The site on this sugar-phosphatase poses a mixed chemical problem. Aliphatic side chains lie among charged residues and exposed backbone, so a binder has to cover nonpolar surface without leaving polar groups short of partners. The binder here was a helical minibinder of 92 residues. All structures and binding effects described below were computed, and none was measured.

Target sequence: MVRIPVEGVLFDCDGVLVDSLESAARAWGIWAARWAPAFDFRRDIVHGVRAVDTVRSLVAADDVERANAELERLEVEHVDGTRAIPGAVELTDALPQGLWTVVTSGARELAARRLASAGVARPDGIVAAEDVARGKPDPEPYRRGAELIERDPARCVVFEDAPAGIAAARAAGVGTVIGVGLPAGAGSPDLLVADLRAVSWVDGALVVAPLEPAPAA

Starting binder: MLFIKMKPLFEEADKELKEHLEKNGLDAEKVFEKVLKIIKDKMKKAKKVDKNLSEEDKVWIEQFLWSLVYYILEDDPELYNEVALKYGKAIQ

Computed backbone of the complex, before any changes:
């Protein structure tokens, strides 16, 4: 068990708070049949980056706006059935209001709907794709997340499932990065957990049971 | 269009890793060494395919190659995790 006193918590959304992989695969599959038939979501997606950045890599520049608008519509249409990552509801319910927020590469409406479908109570504000000029792995999203909760990034913990997001958190100067799920391991987080059942809020600190033992203090 | 332009390199990486696994099995140290070699090789070739790659483009390509490694190794999560951790340490 590792005890981490923190002044702020910044959560990625997809793969950390909500399990959206199947719903995203449905939306992207329909989208790709029209816009990028060679793109296979499960094989080809780069996790943690904004949808518009992926769309920009796949279609001609003149088509990006229309193609991304259609993807956003499809993702919202296919949001039902999105579940919480195990432990996410319990952890976010335990955290004090104002201590935490969500920092997502997804569009604001999509994130709100995924959180609602999963039963995760969202904070008053989040950082969404629309709020940043540059997405993960750029540090901007996590810097804005820390600003939103009025905390120094160096005193915050980030939960991330993707190497791009871990890189963004590191570049933002975040104090501790906890990887959620196996894909996060490639980003070299400080601690790795399978899901949020390994994390609790006790007496003003996060208590974490990592997949591997923490280094000696 | 970056994905379309780089797709032949991604297909090479896919084939090379799958062939390694078929020939040499699932030894984590050997798989790590192969992944490291593949990623370095494809990053070098990407610069030849498009001489105007931004630093952001290069980060995207490397992230794509890692998503590919995850996809290929998804049925052996312990192997993937060990390879990814070794890689993270090696590139620091």
């Amino acid at each position: 068990m590792v005890r981490i006193p923190v002044e702020g918590v910044l959560f990625d959304c997809d793969g950390v708070l909500v399990d959206s992989l199947e719903s995203a695969a449905r939306a992207w599959g329909i989208w790709a049949a029209r816009w990028a038939p060679a793109f296979d979501f499960r094989r080809d997606i780069v996790h943690g980056v904004r949808a518009v950045d992926t769309v920009r890599s796949l279609v001609a520049a003149d088509d990006v706006e229309r193609a991304n608008a259609e993807l956003e519509r499809l993702e919202v249409e296919h949001v039902d059935g999105t579940r919480a990552i195990p432990g996410a509801v319990e952890l976010t319910d335990a955290l004090p209001q104002g201590l935490w927020t969500v920092v997502t590469s997804g569009a604001r409406e999509l994130a709100a709907r995924r959180l609602a479908s999963a039963g995760v109570a969202r904070p008053d504000g989040i950082v969404a794709a629309e709020d940043v000029a540059r997405g993960k792995p750029d540090p901007e999203p996590y810097r804005r997340g820390a600003e939103l909760i009025e905390r120094d990034p160096a005193r915050c913990v980030v939960f991330e499932d993707a190497p791009a997001g871990i890189a963004a958190a590191r570049a933002a100067g975040v104090g501790t990065v906890i990887g959620v799920g196996l894909p996060a391991g490639a980003g070299s987080p400080d601690l790795l957990v399978a899901d949020l059942r390994a994390v609790s809020w006790v007496d003003g600190a996060l208590v974490v049971a990592p997949l591997e033992p923490a280094p000696a203090a | 269009m970056l994905f379309i332009k780089m797709k032949p390199l991604f297909e090479e990486a896919d084939k090379e890793l799958k062939e390694h696994l078929e020939k040499n099995g699932l030894d984590a140290e050997k798989v790590f060494e192969k992944v490291l070699k593949i990623i370095k090789d494809k990053m070098k070739k990407a610069k030849k395919v498009d001489k105007n790659l931004s630093e952001e483009d290069k980060v995207w390509i490397e992230q794509f190659l890692w998503s590919l490694v995850y996809y290929i190794l998804e049925d052996d999560p312990e192997l993937y995790n060990e390879v990814a951790l070794k890689y993270g340490k090696a590139i620091q």

In the starting model, helix 1 of the binder lay against target Ser57 and Leu58, helix 3 crossed target Arg42 to Val46, and helix 4 met target Leu182 to Ala186. Each variant was made from the best design so far, called the parent. Substitutions always refer to the binder.

## Variant 1: L68V

L68V, in helix 3, ranked far better than the start and became the parent. Both leucine and valine only grazed target Arg43, so the local contact did not explain the gain. Elsewhere, binder Trp60 gained packing against target Val49, Asp53 and Thr54, while binder Val59 left target Pro137. The smaller side chain may have let the helix settle differently.

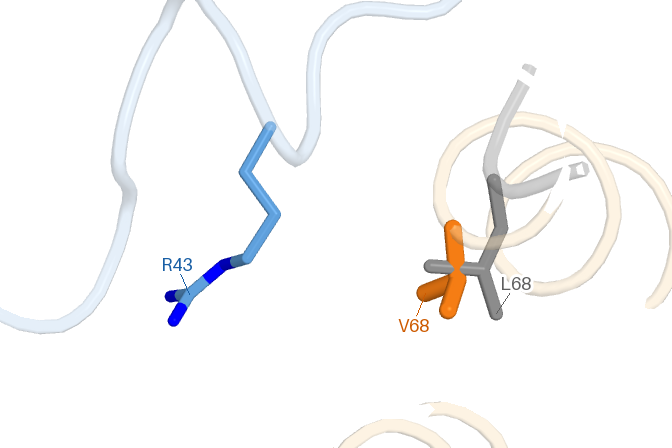
L68V beside target Arg43, with the old side chain in gray, the new one in orange and target residues in blue. Throughout, dashed lines are the polar contacts of just the one model drawn; the text goes by what most predictions agree on, which may be fewer bonds.

## Variant 2: L2N

L2N, in helix 1, was predicted to be harmless but no improvement, and the parent stayed. Leu2 had made a backbone hydrogen bond with target Ser57, whereas Asn2 had no lasting contact. Its neighbours also lost their backbone bonds to Ser57, a loss perhaps offset by a new salt bridge between binder Asp14 and target Arg43.

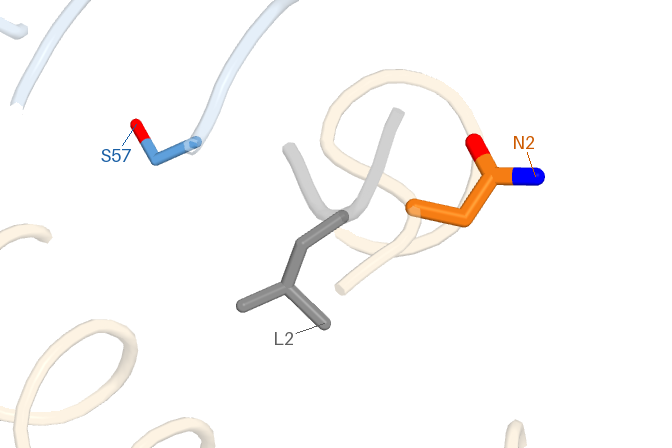
L2N shown with target Ser57.

## Variant 3: P77W/E82I

With P77W/E82I, both in helix 4, the modelled interaction got stronger, and the pair was carried forward. Pro77 had touched target Leu182, and the broader tryptophan covered Pro183 as well. Position 82 had no persistent contact before or after. Binder Tyr70 also gained packing against target His47. Added nonpolar coverage is a plausible cause, although neither substitution was tested alone.

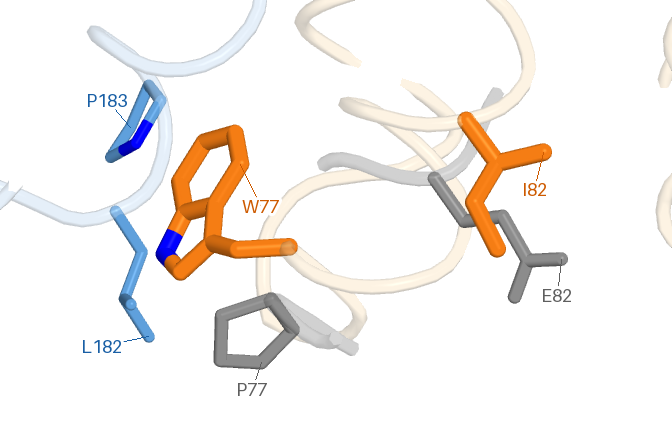
P77W/E82I shown with target Leu182 and Pro183.

## Variant 4: W60Y/N81W

W60Y/N81W was far inferior by the score and was dropped. In the parent, Trp60 of helix 3 lay against target Val46, Val49, Asp53, Thr54 and Ser57, while Asn81 of helix 4 hydrogen-bonded to the backbone of target Leu182 and Ala186. The variant could not be placed reliably. A smaller ring at 60 or a bulky one at 81 could have been responsible.

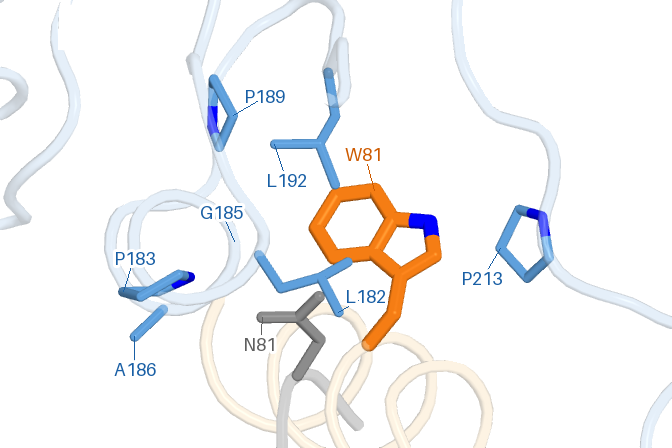
N81W among target residues including Leu182, Gly185, Ala186 and Leu192.

## Variant 5: W60Y/Y71K

W60Y/Y71K, both in helix 3, ranked far worse, leaving the parent in place. No dependable complex emerged. Tyr71 had rested against target Arg42 and Arg43, where a lysine would bring like charges together. The recurrence of W60Y cast suspicion on it, but it had again come with a second substitution.

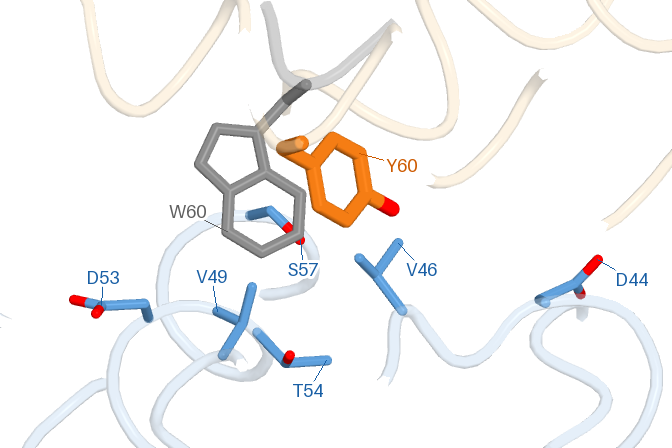
W60Y among target Asp44, Val46, Val49, Asp53, Thr54 and Ser57.

## Variant 6: S67R/Y70F

The helix 3 pair S67R/Y70F was predicted to be very harmful and was not kept. Ser67 had hydrogen-bonded to the backbone of target Asp44 and Ile45, and Tyr70 had contacted target His47 and Pro183. The variant's position was uncertain. Arginine may not fit where serine approaches the backbone so closely, though the lost tyrosine hydroxyl could also have mattered.

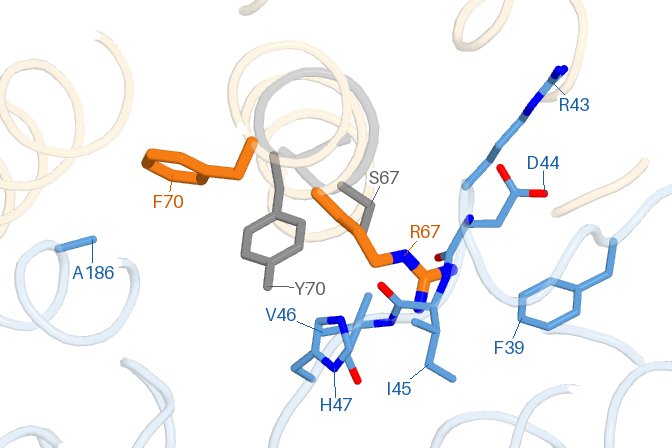
S67R/Y70F laid onto the parent's pose, near target Asp44, Ile45 and His47.

## Variant 7: K7Y/L85Y

The modelled interaction got much weaker with K7Y/L85Y, so the parent stood. In helix 1, Lys7 gave up a salt bridge with target Asp44, and its replacement touched target Ala38 and hydrogen-bonded to Arg43. In helix 4, position 85 moved from target Ser188 to Pro213, and binder Asn81 lost its bond to target Ala186. The new contacts apparently did not repay those lost.

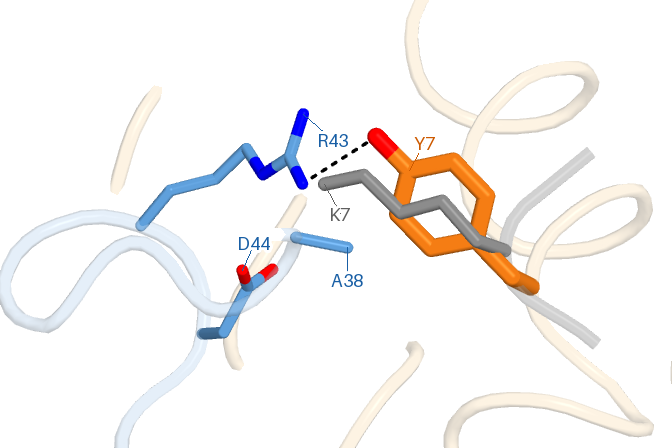
K7Y shown with target Ala38, Arg43 and Asp44.

## Variant 8: F3V/W60K

F3V/W60K ranked far worse and was set aside. Phe3 of helix 1 had nestled among target Ala38, Phe39, Asp44 and Leu58, and Trp60 had covered the patch around target Val46. The model gave no trustworthy arrangement for the variant. Valine has less reach and lysine offers no flat face, so either could have cost nonpolar packing.

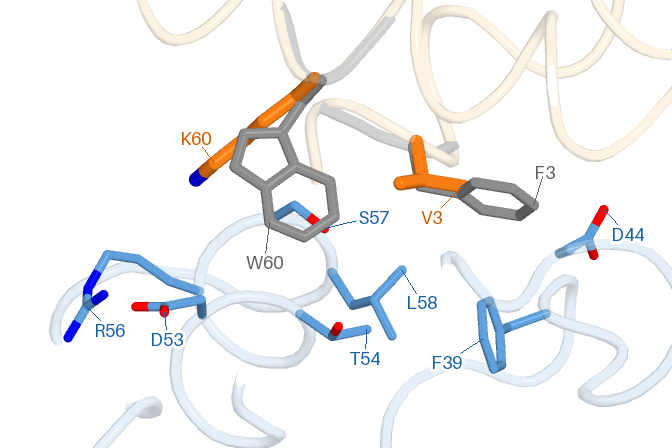
F3V/W60K laid onto the parent's pose, near target Phe39, Asp53, Thr54 and Leu58.

## Variant 9: L2V/Y70W

By the score, L2V/Y70W was far inferior, and the parent was retained. The old contacts were Leu2's backbone bond to target Ser57 and Tyr70's packing with target His47 and Pro183; the new ones could not be assigned with confidence. An indole may be too large at 70, or a branched valine may disturb the start of helix 1.

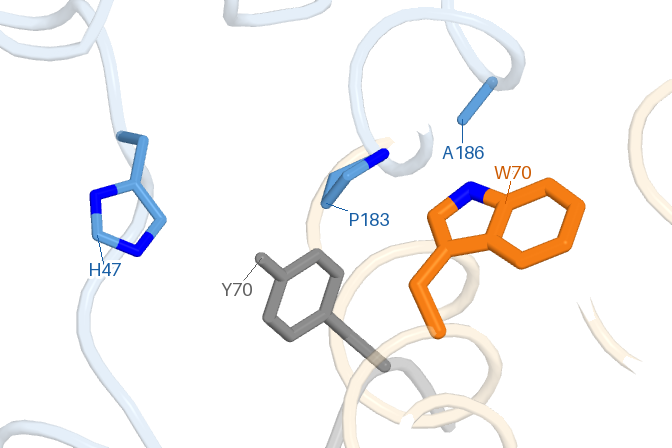
Y70W shown with target His47, Pro183 and Ala186.

## Variant 10: L2F/W60I

L2F/W60I was predicted to be strongly harmful and went no further. No reliable binding mode was found. Leu2 had met target Ser57 through its backbone, which phenylalanine could in principle also do, whereas isoleucine could hardly span the surface under Trp60. Every replacement of Trp60 had fared badly, though none was made alone.

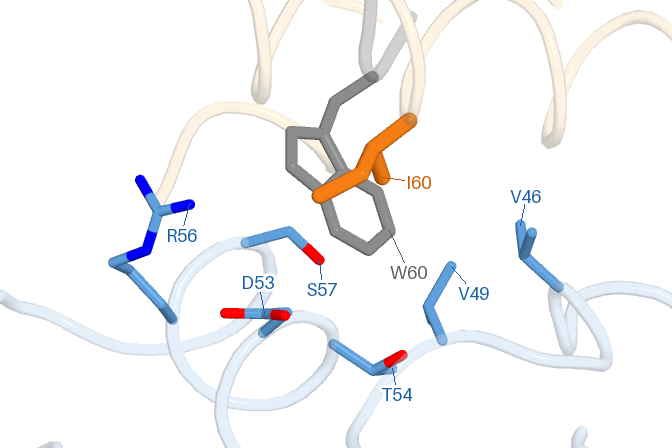
W60I among target Val46, Val49, Asp53, Thr54, Arg56 and Ser57.

## Variant 11: N81L

N81L made the modelled interaction much weaker and was not adopted. Leucine lay against target Gly185 and Leu192 but could not reproduce the amide's hydrogen bonds to the target backbone. Binder Tyr70, Trp77 and Leu85 also lost contact with target His47, Pro183 and Ser188, respectively. In this parent, leucine seemed to unsettle the surrounding packing.

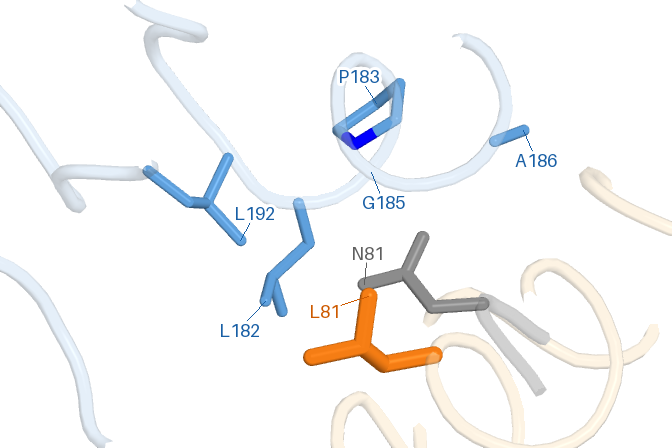
N81L among target Leu182, Pro183, Gly185, Ala186 and Leu192.

## Variant 12: E11D/Y70Q

E11D/Y70Q was far superior by the score and became the parent. In helix 1, Glu11 had lacked a steady partner, but Asp11 formed a salt bridge with target Arg43, as did binder Asp14. Gln70 only brushed target His47, and binder Lys7 lost its bridge to target Asp44. Better charge pairing at Arg43 or reduced bulk at 70 may have helped; the two were not separated.

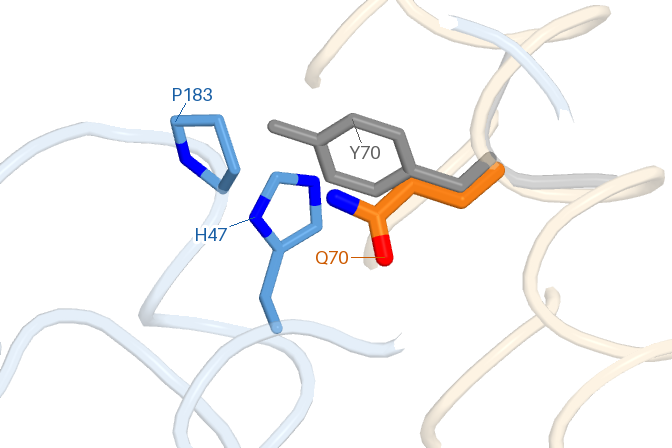
Y70Q shown with target His47 and Pro183.

## Variant 13: M1E

M1E, at the N-terminus, ranked worse and was discarded. Met1 had lain against target Val59 and Ala60, with a backbone hydrogen bond to Val59. Glu1 kept the Ala60 contact but lost Val59, its backbone bonding to target Ser57 instead. A carboxylate probably suits this small nonpolar patch less well than methionine.

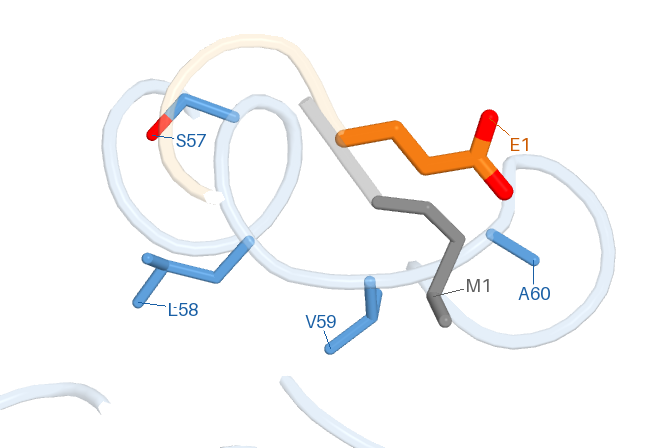
M1E shown with target Ser57, Leu58, Val59 and Ala60.

## Variant 14: M1D/Q70F

The prediction for M1D/Q70F was very harmful, and the parent remained. Met1 had covered target Val59 and Ala60, and Gln70 had skimmed target His47, but the variant found no convincing placement. It combined an acid at position 1 with an aromatic ring at 70, both seen in earlier poorly ranked variants, so either could have contributed.

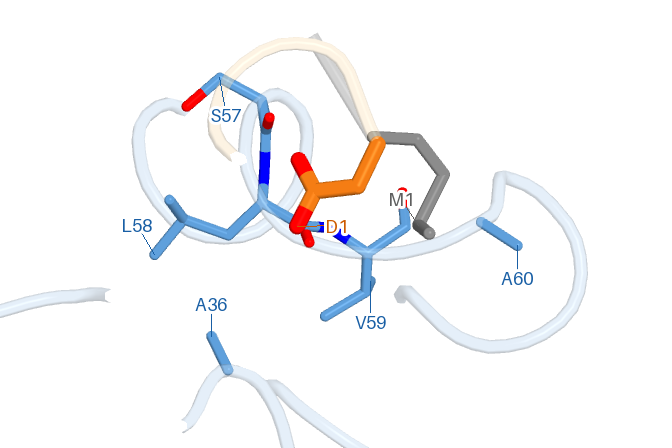
M1D laid onto the parent's pose, near target Ser57, Val59 and Ala60.

## Variant 15: K7E/W77I

K7E/W77I ranked about level with the parent, which was kept. Lys7 had touched target Ala38 while sitting near the like charge of Arg43. Glu7 removed that pairing but scarcely reached either residue. Ile77 contacted target Leu182 as tryptophan had, suggesting that a large ring was unnecessary there.

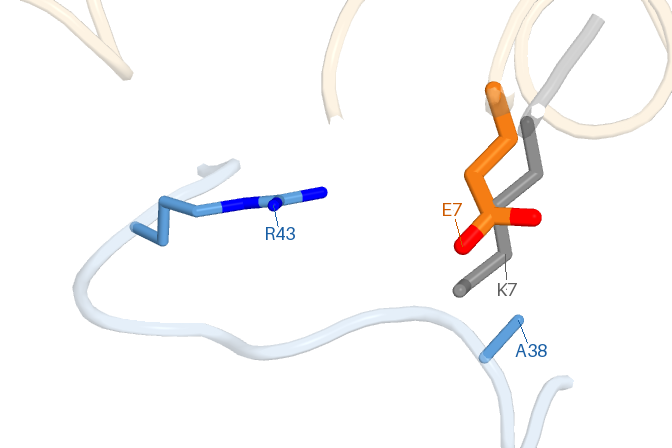
K7E shown with target Ala38 and Arg43.

## Variant 16: W77I/K89I

W77I/K89I, both in helix 4, left the modelled interaction essentially unchanged and was not carried forward. Ile77 reached target Pro183 as well as Leu182, while Ile89 retained only a trace of lysine's contact with target Ala217. Position 77 again appeared to tolerate a smaller nonpolar residue.

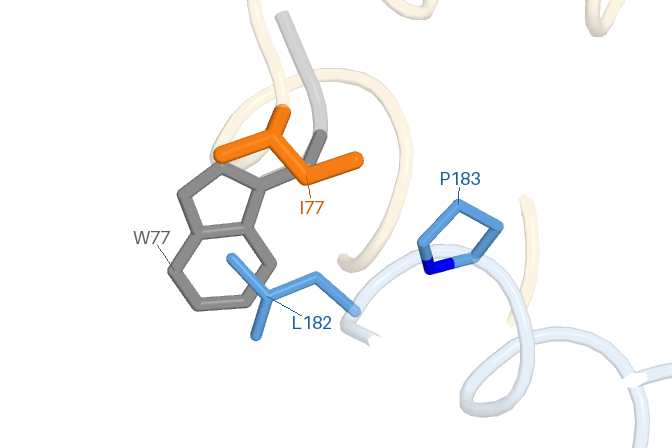
W77I shown with target Leu182 and Pro183.

## Variant 17: W77P/N81L

W77P/N81L was predicted to be helpful and gave the new parent. The restored Pro77 made only glancing contact with target Leu182, and Leu81 packed against that residue in place of asparagine's hydrogen bonds. Binder Trp60 and Trp66 gained contact with target Val49 and Ala186, respectively.

N81L alone had ranked far worse beside Trp77, so proline may have made room for leucine. The parent had also acquired E11D/Y70Q since then, which leaves that explanation open.

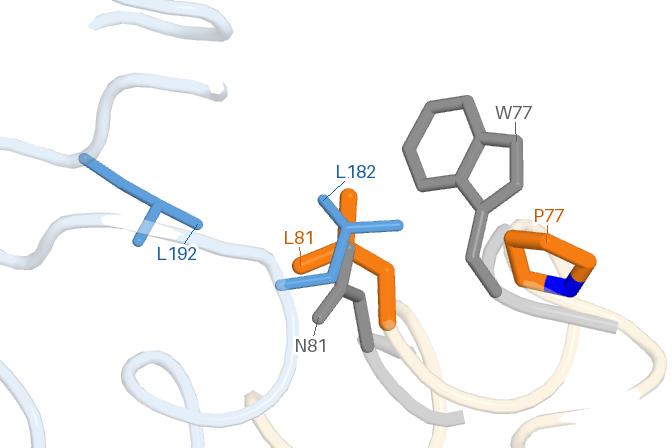
W77P/N81L with target Leu182 and Leu192, the old binder laid onto the new pose.

## Variant 18: F3W

F3W was about equal by the score, and phenylalanine stayed. Trp3 preserved the packing with target Phe39, Asp44, Ser57 and Leu58 and added Ala38, while binder Trp60 lost target Thr54. The site seemed to accept a larger aromatic ring without rewarding it.

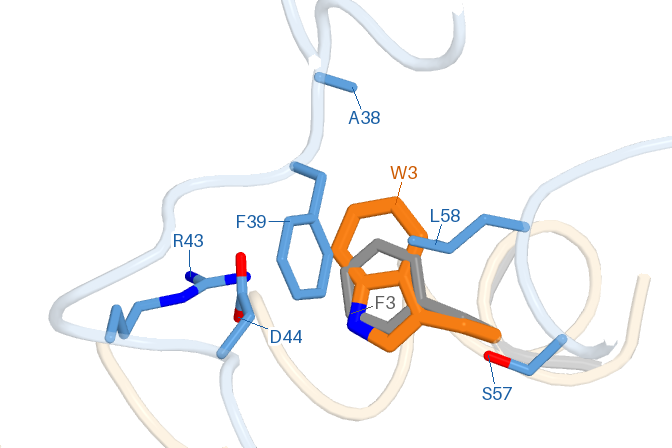
F3W among target Ala38, Phe39, Arg43, Asp44, Ser57 and Leu58.

## The final design

Variant 17 was the best overall and ranked far better than the start, with a confidently predicted interface. It carried E11D/L68V/Y70Q/N81L/E82I, position 77 having returned to proline.

Final binder: MLFIKMKPLFDEADKELKEHLEKNGLDAEKVFEKVLKIIKDKMKKAKKVDKNLSEEDKVWIEQFLWSVVQYILEDDPELYLIVALKYGKAIQ

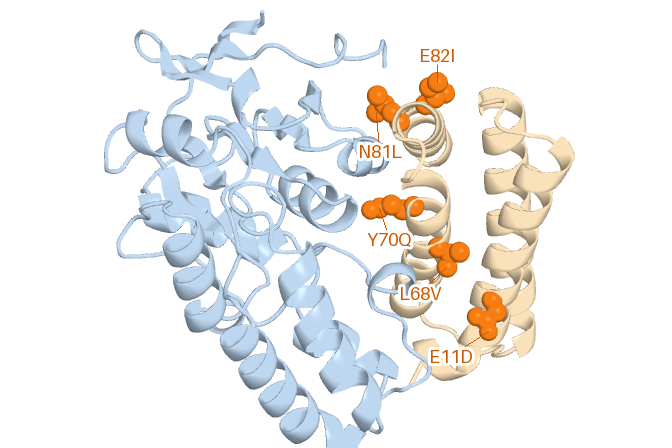
The final complex, with the target in pale blue, the binder in pale orange and side chains that differ from the start as orange spheres.

## What this target wants

The predictions favor aromatic side chains at the centre of the interface: tryptophan at binder position 60 over target Val46, Val49, Asp53 and Thr54, and phenylalanine or tryptophan at 3 against target Phe39 and Leu58. Nearby, they favor methionine at 1 beside target Val59 and Ala60.

Around target Arg43, the preferred design offered aspartates at 11 and 14, with Tyr71 and Val68 packed alongside. Valine over leucine at 68 was the only gain traced to a single substitution. A small serine at 67 bonded to the target backbone, and glutamine served at 70. Against target Leu182 to Ala186, the models favor nonpolar coverage from binder Trp66, Tyr80, Leu81, Ala84 and Leu85, with positions 77 and 81 best judged together.

The predictions argue against an acid at position 1 and, on one background, leucine at 81 beside Trp77. On the weaker evidence of paired substitutions, they also disfavor replacing Trp60, putting positive charge at 67 or 71, using phenylalanine or tryptophan at 70, and placing tyrosines at both 7 and 85.